# Fitting a nanobody to a cyclic nucleotide-binding protein

This site on a cyanobacterial cyclic nucleotide-binding protein mixes greasy side chains with polar ones across helices and strands. Covering the former releases water, while burying the latter is costly without new hydrogen-bond partners. Every structure and change in binding here is computed, not measured.

Target: MLGPIQAIELLMTTPNHQTYSAGDKIFEIGSVGEVMYGVIEGAVDLWVEGQVVETISAGDVFGEGALVQNSHLRASTAVAKTDCRLALVDETHFKFLVQETPLFALEVIRSLSTRLRALKAA

Starting nanobody: QVQLVESGGGLVQAGGSLRLSCAASGRTFSIIIMGWFRQAPGKEREFVAAIGWNSGRTYYADSVKGRFTISRDNAKNTVYLQMNSLKPEDTAVYYCAAVELRLSLGLAPLIYYWGQGTQVTVSS

Predicted complex (target, then binder):
Amino acid sequence: MLGPIQAIELLMTTPNHQTYSAGDKIFEIGSVGEVMYGVIEGAVDLWVEGQVVETISAGDVFGEGALVQNSHLRASTAVAKTDCRLALVDETHFKFLVQETPLFALEVIRSLSTRLRALKAA
Amino acid sequence: QVQLVESGGGLVQAGGSLRLSCAASGRTFSIIIMGWFRQAPGKEREFVAAIGWNSGRTYYADSVKGRFTISRDNAKNTVYLQMNSLKPEDTAVYYCAAVELRLSLGLAPLIYYWGQGTQVTVSS
């Protein structure tokens, strides 16, 4: 039920971003998510069971699982490692970006592939 | 680093036509969409029409569909809004907008550019 006109209206009228201070919780494991995030400035730690499992730096994304997995559940707790500024991307904006610039989807895939390979090498 | 310059606004009688132009200059390589918004006095800025920079796919608000046509001239880095069958409720300041996505700086940051606006007044 994606409406390209609504996606364009949201995308072109209001920049979706949020600032966080170091230590702020962005979302909690097990909660329902409606957006993924891009890191514009700063860094974010992803926590599982009391351990940092990934640190996401400026130029990269996280939280995409809430958009692509059927459960829409967060698989980690995200905490601002530094003061940070994050772009928020909901399903409508994500689909619009894939439609208008397919290279966006390839960059998300590249990011995930790189992180998966790093985990396998550890 | 993208500049947008609008032209073509003015006063027109109901039922008439106008063509708006928006010339983009600067680093346009990362622009993904260009379009038009409008703002009537006392109202919020609202979407009118957009065109995918590379795809050529067009998008229209329901209120203008069938009456307005957006097009582009890639050689001139210019988008046009042909407005036909104008109504008094089309009276507004029309703003050109462009959205940039820089994949090299990250996957999600969107950068917005706005023109200065051009007044369109439709008399009854």

Numbering is sequential along each chain. Substituted residues belong to the binder, and those they touch to the target. CDR1 to CDR3 are the binding loops, and the parent sequence is the best design so far.

## Mutant 1

The starting nanobody has no reliable pose. Does it gain affinity from leucine in place of Ile33 (CDR1), with phenylalanine for Ala108 and asparagine for Tyr112 (CDR3)?

Prediction: Yes, affinity improves, and this becomes the parent sequence. Leu33 meets Ile8, Met12 and Phe96; Phe108 covers Gly38, Val61, Ala87, Val89 and Phe104; Asn112 hydrogen-bonds to the backbone of Leu11 and Met12. Together they probably supply nonpolar burial and a polar anchor.

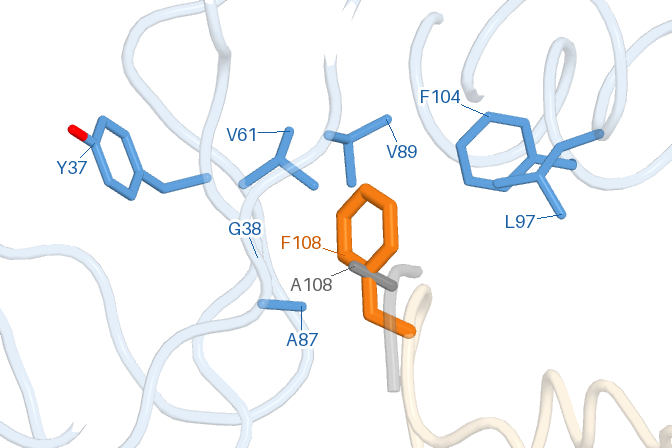
Phenylalanine replacing Ala108 near target Val61 and Phe104, with the old side chain gray, the new orange and the target blue. Throughout, dashed lines are the polar contacts of just the one model drawn; a bond that most other predictions lack is treated as absent in the text.

## Mutant 2

Imagine methionine in place of Tyr59 (CDR2), threonine for Val99 and isoleucine for Leu103 (CDR3). Tyr59 touches Pro4, Ile8 and Phe96 and hydrogen-bonds to Gln99 and Glu100; Val99 contacts Leu11 and Met12; binder Leu103 meets target Leu103 and Phe104. How does affinity compare?

Prediction: It is lower, with no dependable pose. Methionine cannot reproduce tyrosine's hydrogen bonds, one possible cause.

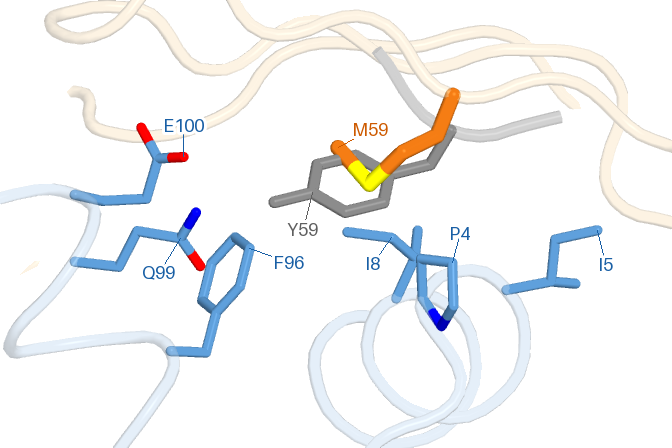
Methionine replacing Tyr59 near target Gln99 and Glu100.

## Mutant 3

In CDR3, Val99 touches Leu11 and Met12, Pro109 lacks steady contact, and Leu110 grazes Leu11. Should leucine, alanine and isoleucine in their respective places change binding?

Prediction: Yes, for the better, and all three carry forward. Leu99 keeps the same partners, Ala109 brushes Ile40, and Ile110 reaches Asn16. The loop may fit more snugly, though contacts elsewhere are both gained and lost.

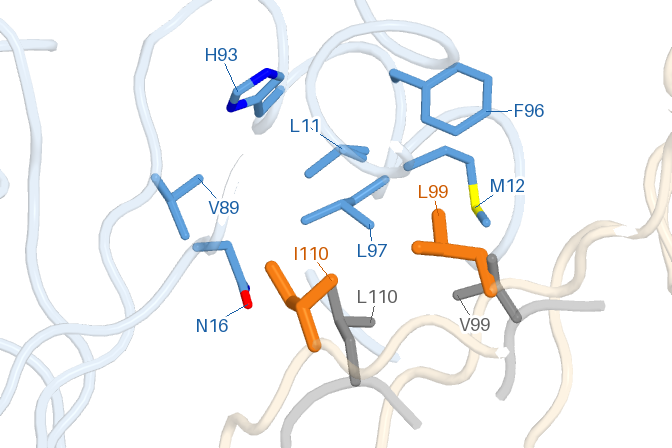
Isoleucine replacing Leu110 and leucine replacing Val99, with target Leu11, Met12 and Asn16.

## Mutant 4

Leu33 rests on Ile8 and Phe96, Arg57 (CDR2) hydrogen-bonds to Gln99's backbone, and Leu99 contacts Leu11 and Met12. Does affinity rise with asparagine, phenylalanine and tyrosine in their respective places?

Prediction: No, it falls sharply, leaving no trustworthy pose. An amide at 33 and a bulky ring at 99 may both suit these greasy patches poorly.

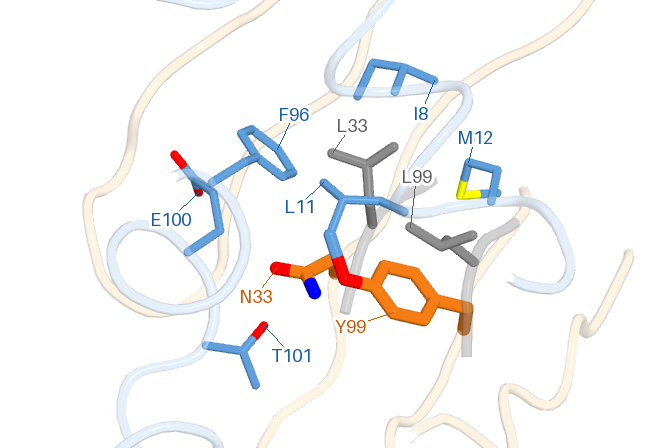
Tyrosine replacing Leu99 and asparagine replacing Leu33, with target Ile8, Met12 and Phe96.

## Mutant 5

Suppose phenylalanine stands in place of Leu33, on Ile8 and Phe96; arginine replaces Tyr59, bonded to Gln99 and Glu100; and valine replaces Ala98, which grazes Met12. How does affinity compare?

Prediction: It is lower. Phe33 adds Met12, Val98 still grazes it, and Arg59 forms a salt bridge with Glu100. That exposed charge pair may not repay the loss of both Tyr59's Ile8 contact and the hydrogen bonds to Gln99.

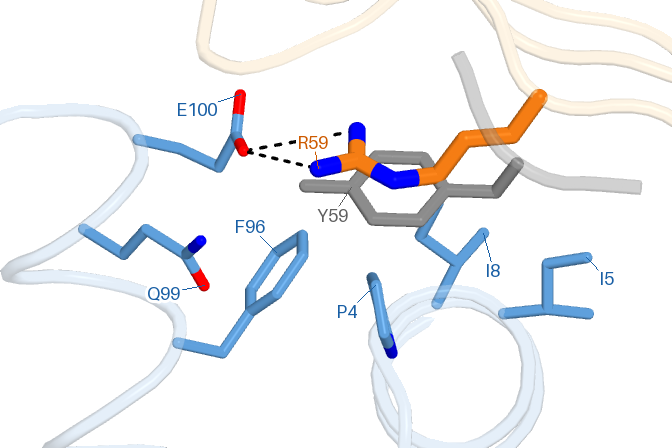
Arginine replacing Tyr59 near target Pro4, Ile5 and Glu100.

## Mutant 6

Leu33 and Leu99 cover Ile8, Phe96, Leu11 and Met12, while Ser55 (CDR2) hydrogen-bonds to Glu100. Does binding stay intact with methionine in place of both leucines and tyrosine for Ser55?

Prediction: It stays about the same, so the parent sequence stands. Met33 adds Glu100, Met99 adds Phe96, and Tyr55 trades the hydrogen bond for Pro102 contact. Flexible methionine seems an adequate stand-in for leucine.

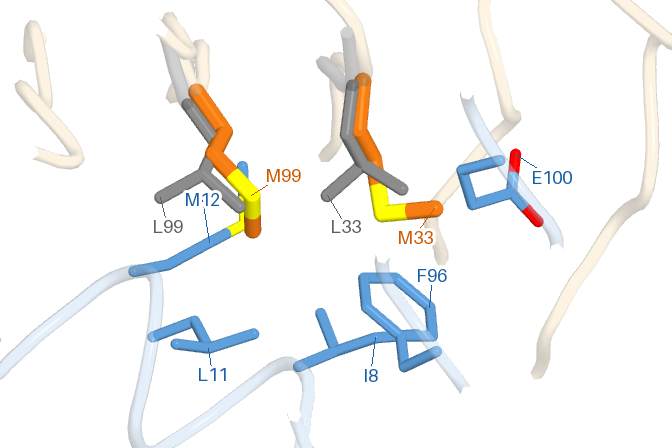
Methionines replacing Leu99 and Leu33, with target Ile8, Met12 and Phe96.

## Mutant 7

Leu33 touches Ile8 and Phe96, Leu101 (CDR3) touches Phe104, and Asn112 bonds to Leu11's backbone. Is affinity gained with tryptophan, methionine and phenylalanine in their respective places?

Prediction: No, it drops steeply, and placement becomes uncertain. Tryptophan may be too large, and phenylalanine's ring cannot replace the hydrogen bond.

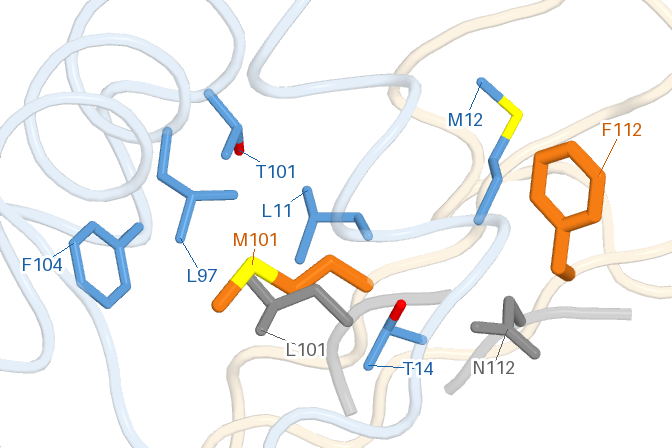
Methionine replacing Leu101 and phenylalanine replacing Asn112, with target Leu11 and Phe104.

## Mutant 8

Picture tyrosine in place of both Leu33, on Ile8 and Phe96, and Arg57, on Gln99, plus isoleucine for Leu99, on Leu11 and Met12. How does affinity compare?

Prediction: It is far lower, without a credible pose. Crowding at 33 is plausible, though the other substitutions could be responsible.

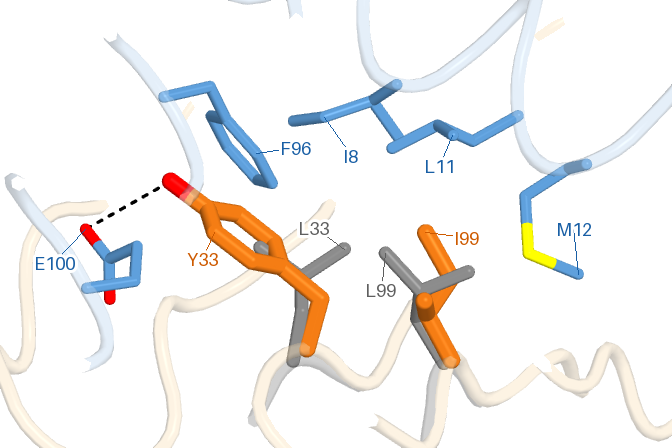
Tyrosine replacing Leu33 and isoleucine replacing Leu99, with target Ile8, Leu11 and Phe96.

## Mutant 9

Ser55 hydrogen-bonds to Glu100; in CDR3, Ala97 touches Met12 and Ile111 has no steady partner. Should threonine, glycine and leucine in their respective places alter binding?

Prediction: Yes, it improves, giving a new parent sequence. Thr55 keeps the bond and also packs against Glu100, perhaps through its extra methyl. Gly97 only skims Met12, as Leu111 does His17.

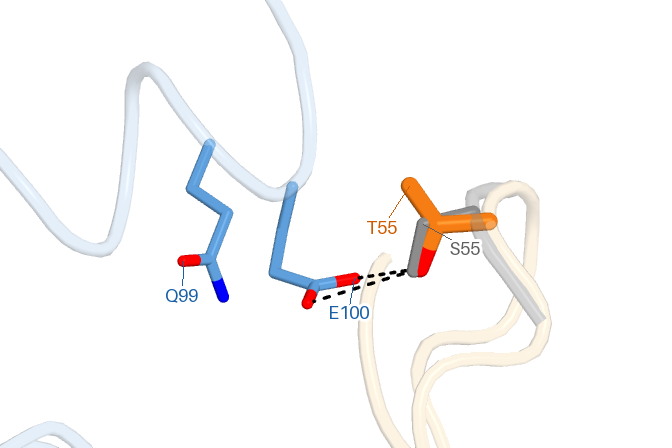
Threonine replacing Ser55 beside target Gln99 and Glu100.

## Mutant 10

Tyr59 bonds to Gln99 and Glu100, binder Leu103 contacts target Leu103, Phe104 and Glu107, and Leu107 (CDR3) grazes Ile40 and Gly59. Does affinity rise with isoleucine in place of the first two and threonine for the third?

Prediction: No, it falls greatly, and the pose changes. Ile59 meets Thr92, His93 and Phe96, Ile103 retains only target Leu103, and Thr107 brushes Met1. Tyrosine's hydrogen bonds may help orient the binder.

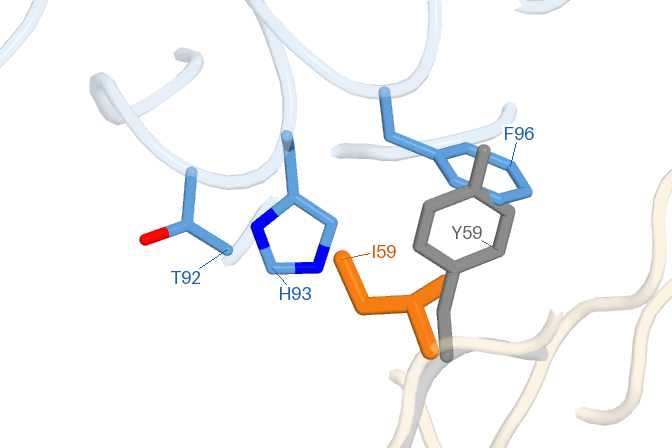
Isoleucine replacing Tyr59 near target Thr92, His93 and Phe96, with the old binder overlaid on the new pose.

## Mutant 11

Imagine serine in place of Tyr59, bonded to Gln99 and Glu100; alanine for Asn112, bonded to Leu11; and aspartate for Tyr113, which grazes Met12. How does affinity compare?

Prediction: It is much lower, with no reliable docking. Two polar anchors probably go at once, since serine is short and alanine's methyl cannot hydrogen-bond.

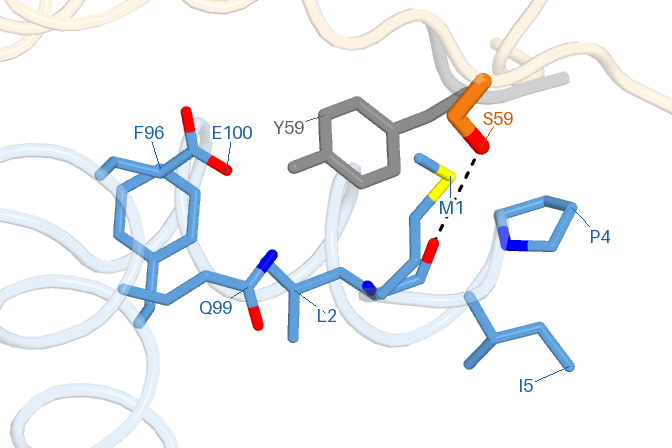
Serine replacing Tyr59 near target Pro4, Gln99 and Glu100.

## Mutant 12

Ser30 (CDR1), Arg102 and Ser104 (CDR3) make no steady contact. Is binding left intact by glycine in place of Ser30 and leucine for the other two?

Prediction: It changes for the better, and all three are kept. Of these, only Leu104 brushes the target, at Leu103, while binder Phe108 gains Gly59 and Asp60. The contacts explain little; loop shape may matter.

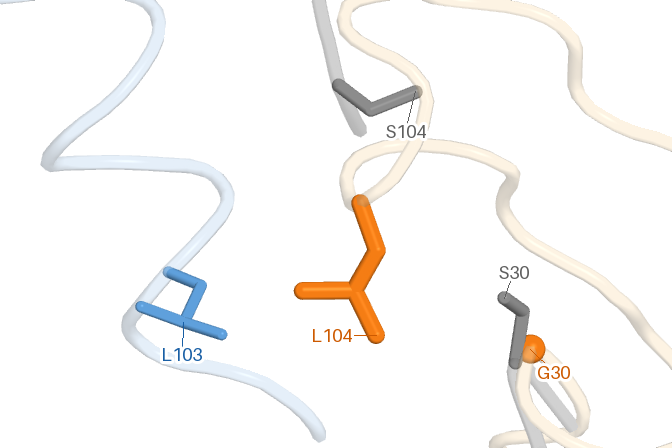
Leucine replacing Ser104 and glycine replacing Ser30, with target Leu103.

## Mutant 13

Ile32 (CDR1) touches Thr101, Leu101 touches Phe104, and Asn112 bonds to Leu11's backbone. Do valine, tyrosine and aspartate in their respective places increase affinity?

Prediction: No, they reduce it heavily. Val32 adds Glu100 and Tyr101 adds Thr101, but Asp112 merely skims Met12, and binder Tyr59 and Phe108 lose contacts. Aspartate lacks asparagine's hydrogen-bond donor, a likely contributor.

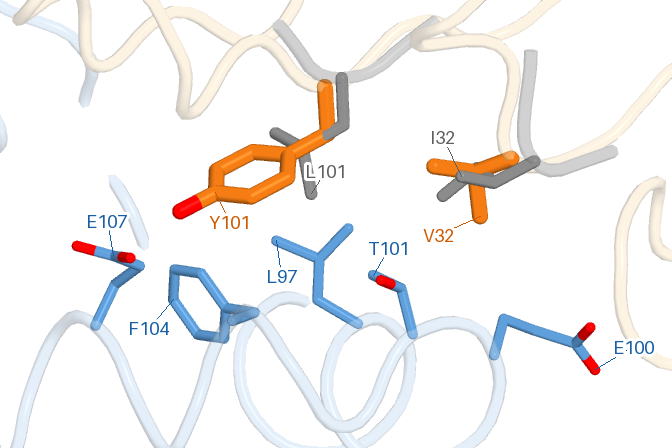
Tyrosine replacing Leu101 and valine replacing Ile32, with target Glu100, Thr101 and Phe104.

## Mutant 14

Consider asparagine in place of Leu33, on Ile8 and Phe96; leucine for Ala98, near Met12; and tryptophan for Phe108, which spans Gly38, Gly59, Asp60, Val61, Phe104 and Glu107. How does affinity compare?

Prediction: It is far lower, and no convincing pose emerges. Tryptophan may overfill its hollow, but Asn33 also accompanies mutant 4's loss.

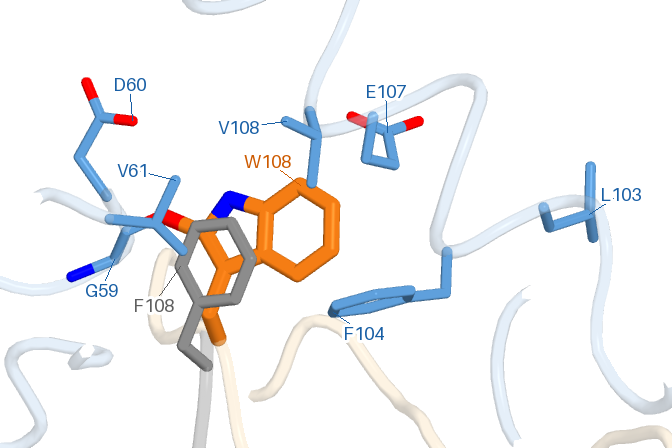
Tryptophan replacing Phe108 near target Val61, Phe104 and Glu107.

## Mutant 15

Arg57 rests on Gln99, Tyr59 bonds to Gln99 and Glu100, and Leu99 covers Leu11 and Met12. Should tyrosine, phenylalanine and proline in their respective places change binding?

Prediction: Yes, greatly for the worse, with the pose unresolved. Phenylalanine lacks the bonding hydroxyl, and proline may distort CDR3.

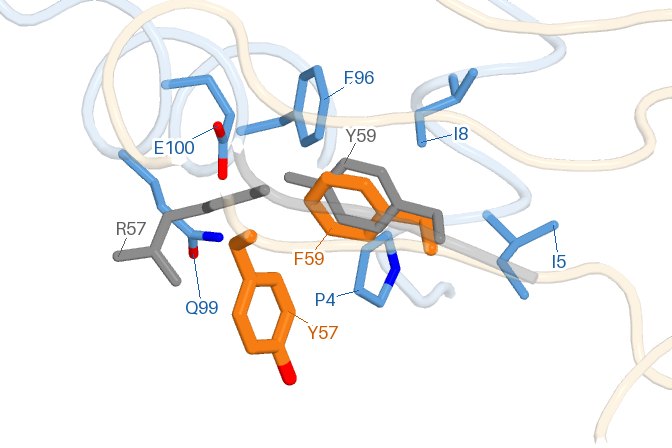
Phenylalanine replacing Tyr59 and tyrosine replacing Arg57, with target Gln99 and Glu100.

## Mutant 16

Is affinity gained with asparagine in place of Arg57, on Gln99; valine for Leu99, on Leu11 and Met12; and isoleucine for Leu111, which grazes His17?

Prediction: No, it falls markedly. Asn57 bonds to Glu100, Val99 keeps both partners, and Ile111 loses steady contact. These modest shifts do not explain so large a drop.

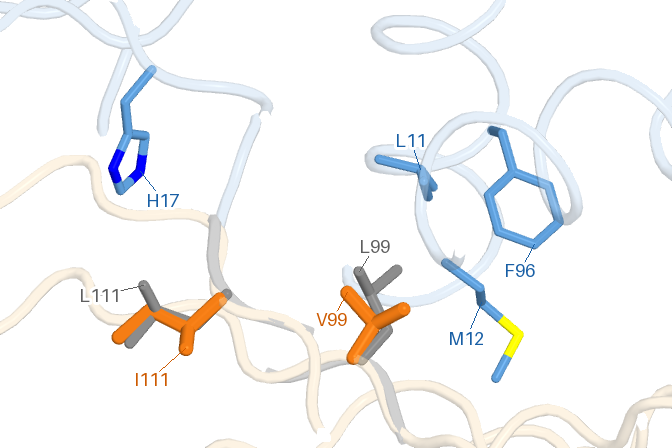
Valine replacing Leu99 and isoleucine replacing Leu111, with target Leu11, Met12 and His17.

## Mutant 17

Imagine phenylalanine in place of both Ala50 (CDR2), near Ile8, and Asn112, bonded to Leu11, plus valine for Phe108, which reaches from Val61 to Phe104. How does affinity compare?

Prediction: It is much lower. Phe50 covers Ile8 and Met12, but Val108 retains only Phe104, and Phe112 touches Met12 without the bond. The added packing apparently cannot offset these losses.

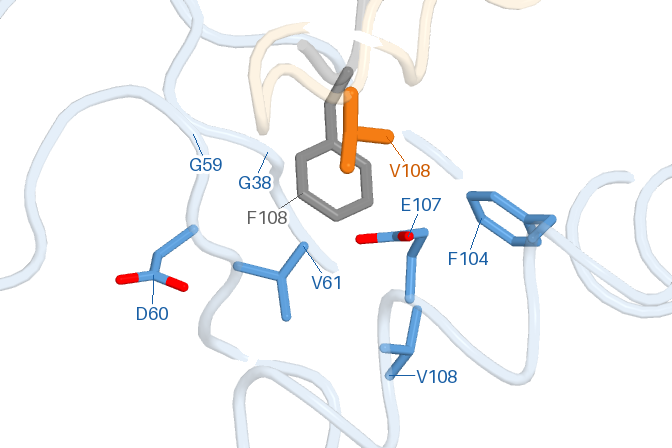
Valine replacing Phe108 near target Gly38, Val61 and Phe104.

## Mutant 18

Ile32 touches Thr101, Ala50 grazes Ile8, and Asn112 bonds to Leu11. Does binding stay intact with valine, lysine and threonine in their respective places?

Prediction: No, it weakens greatly, with no secure pose. Lysine may bury a charge beside Ile8, and threonine may fall short of the backbone.

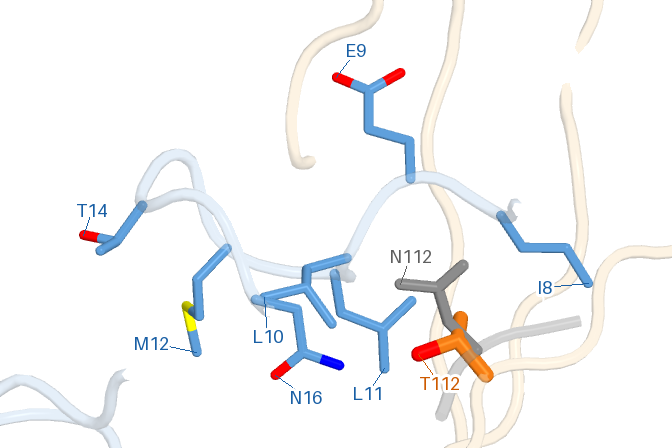
Threonine replacing Asn112 near target Leu11 and Met12.

## What the target wants

Mutant 12 is best overall, with a confidently modelled interface and far better predicted binding than the start.

Final nanobody: QVQLVESGGGLVQAGGSLRLSCAASGRTFGIILMGWFRQAPGKEREFVAAIGWNTGRTYYADSVKGRFTISRDNAKNTVYLQMNSLKPEDTAVYYCGALELLLLLGLFAILNYWGQGTQVTVSS

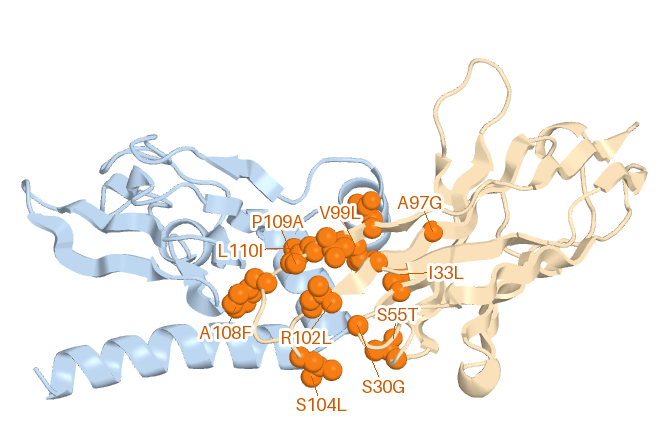
The final complex, target pale blue and binder pale orange, with side chains that differ from the start as orange spheres.

The predictions favor nonpolar cover for target Ile8, Leu11, Met12 and Phe96, from leucine or possibly methionine at binder positions 33 and 99, supported by framework Phe37, Phe47 and Trp114. Binder Leu101 and Leu103 cover target Phe104, and Phe108 reaches between that helix and the strands.

They also favor well-placed polar groups: binder Tyr59 bonding to target Gln99 and Glu100, Thr55 to Glu100, and Asn112 to Leu11's backbone, with Arg57 resting on Gln99.

They disfavor aromatic or polar residues at 33, a larger or much smaller side chain at 108, and replacing Arg57, Tyr59 or Asn112. Because substitutions always come in threes, each preference remains an inference.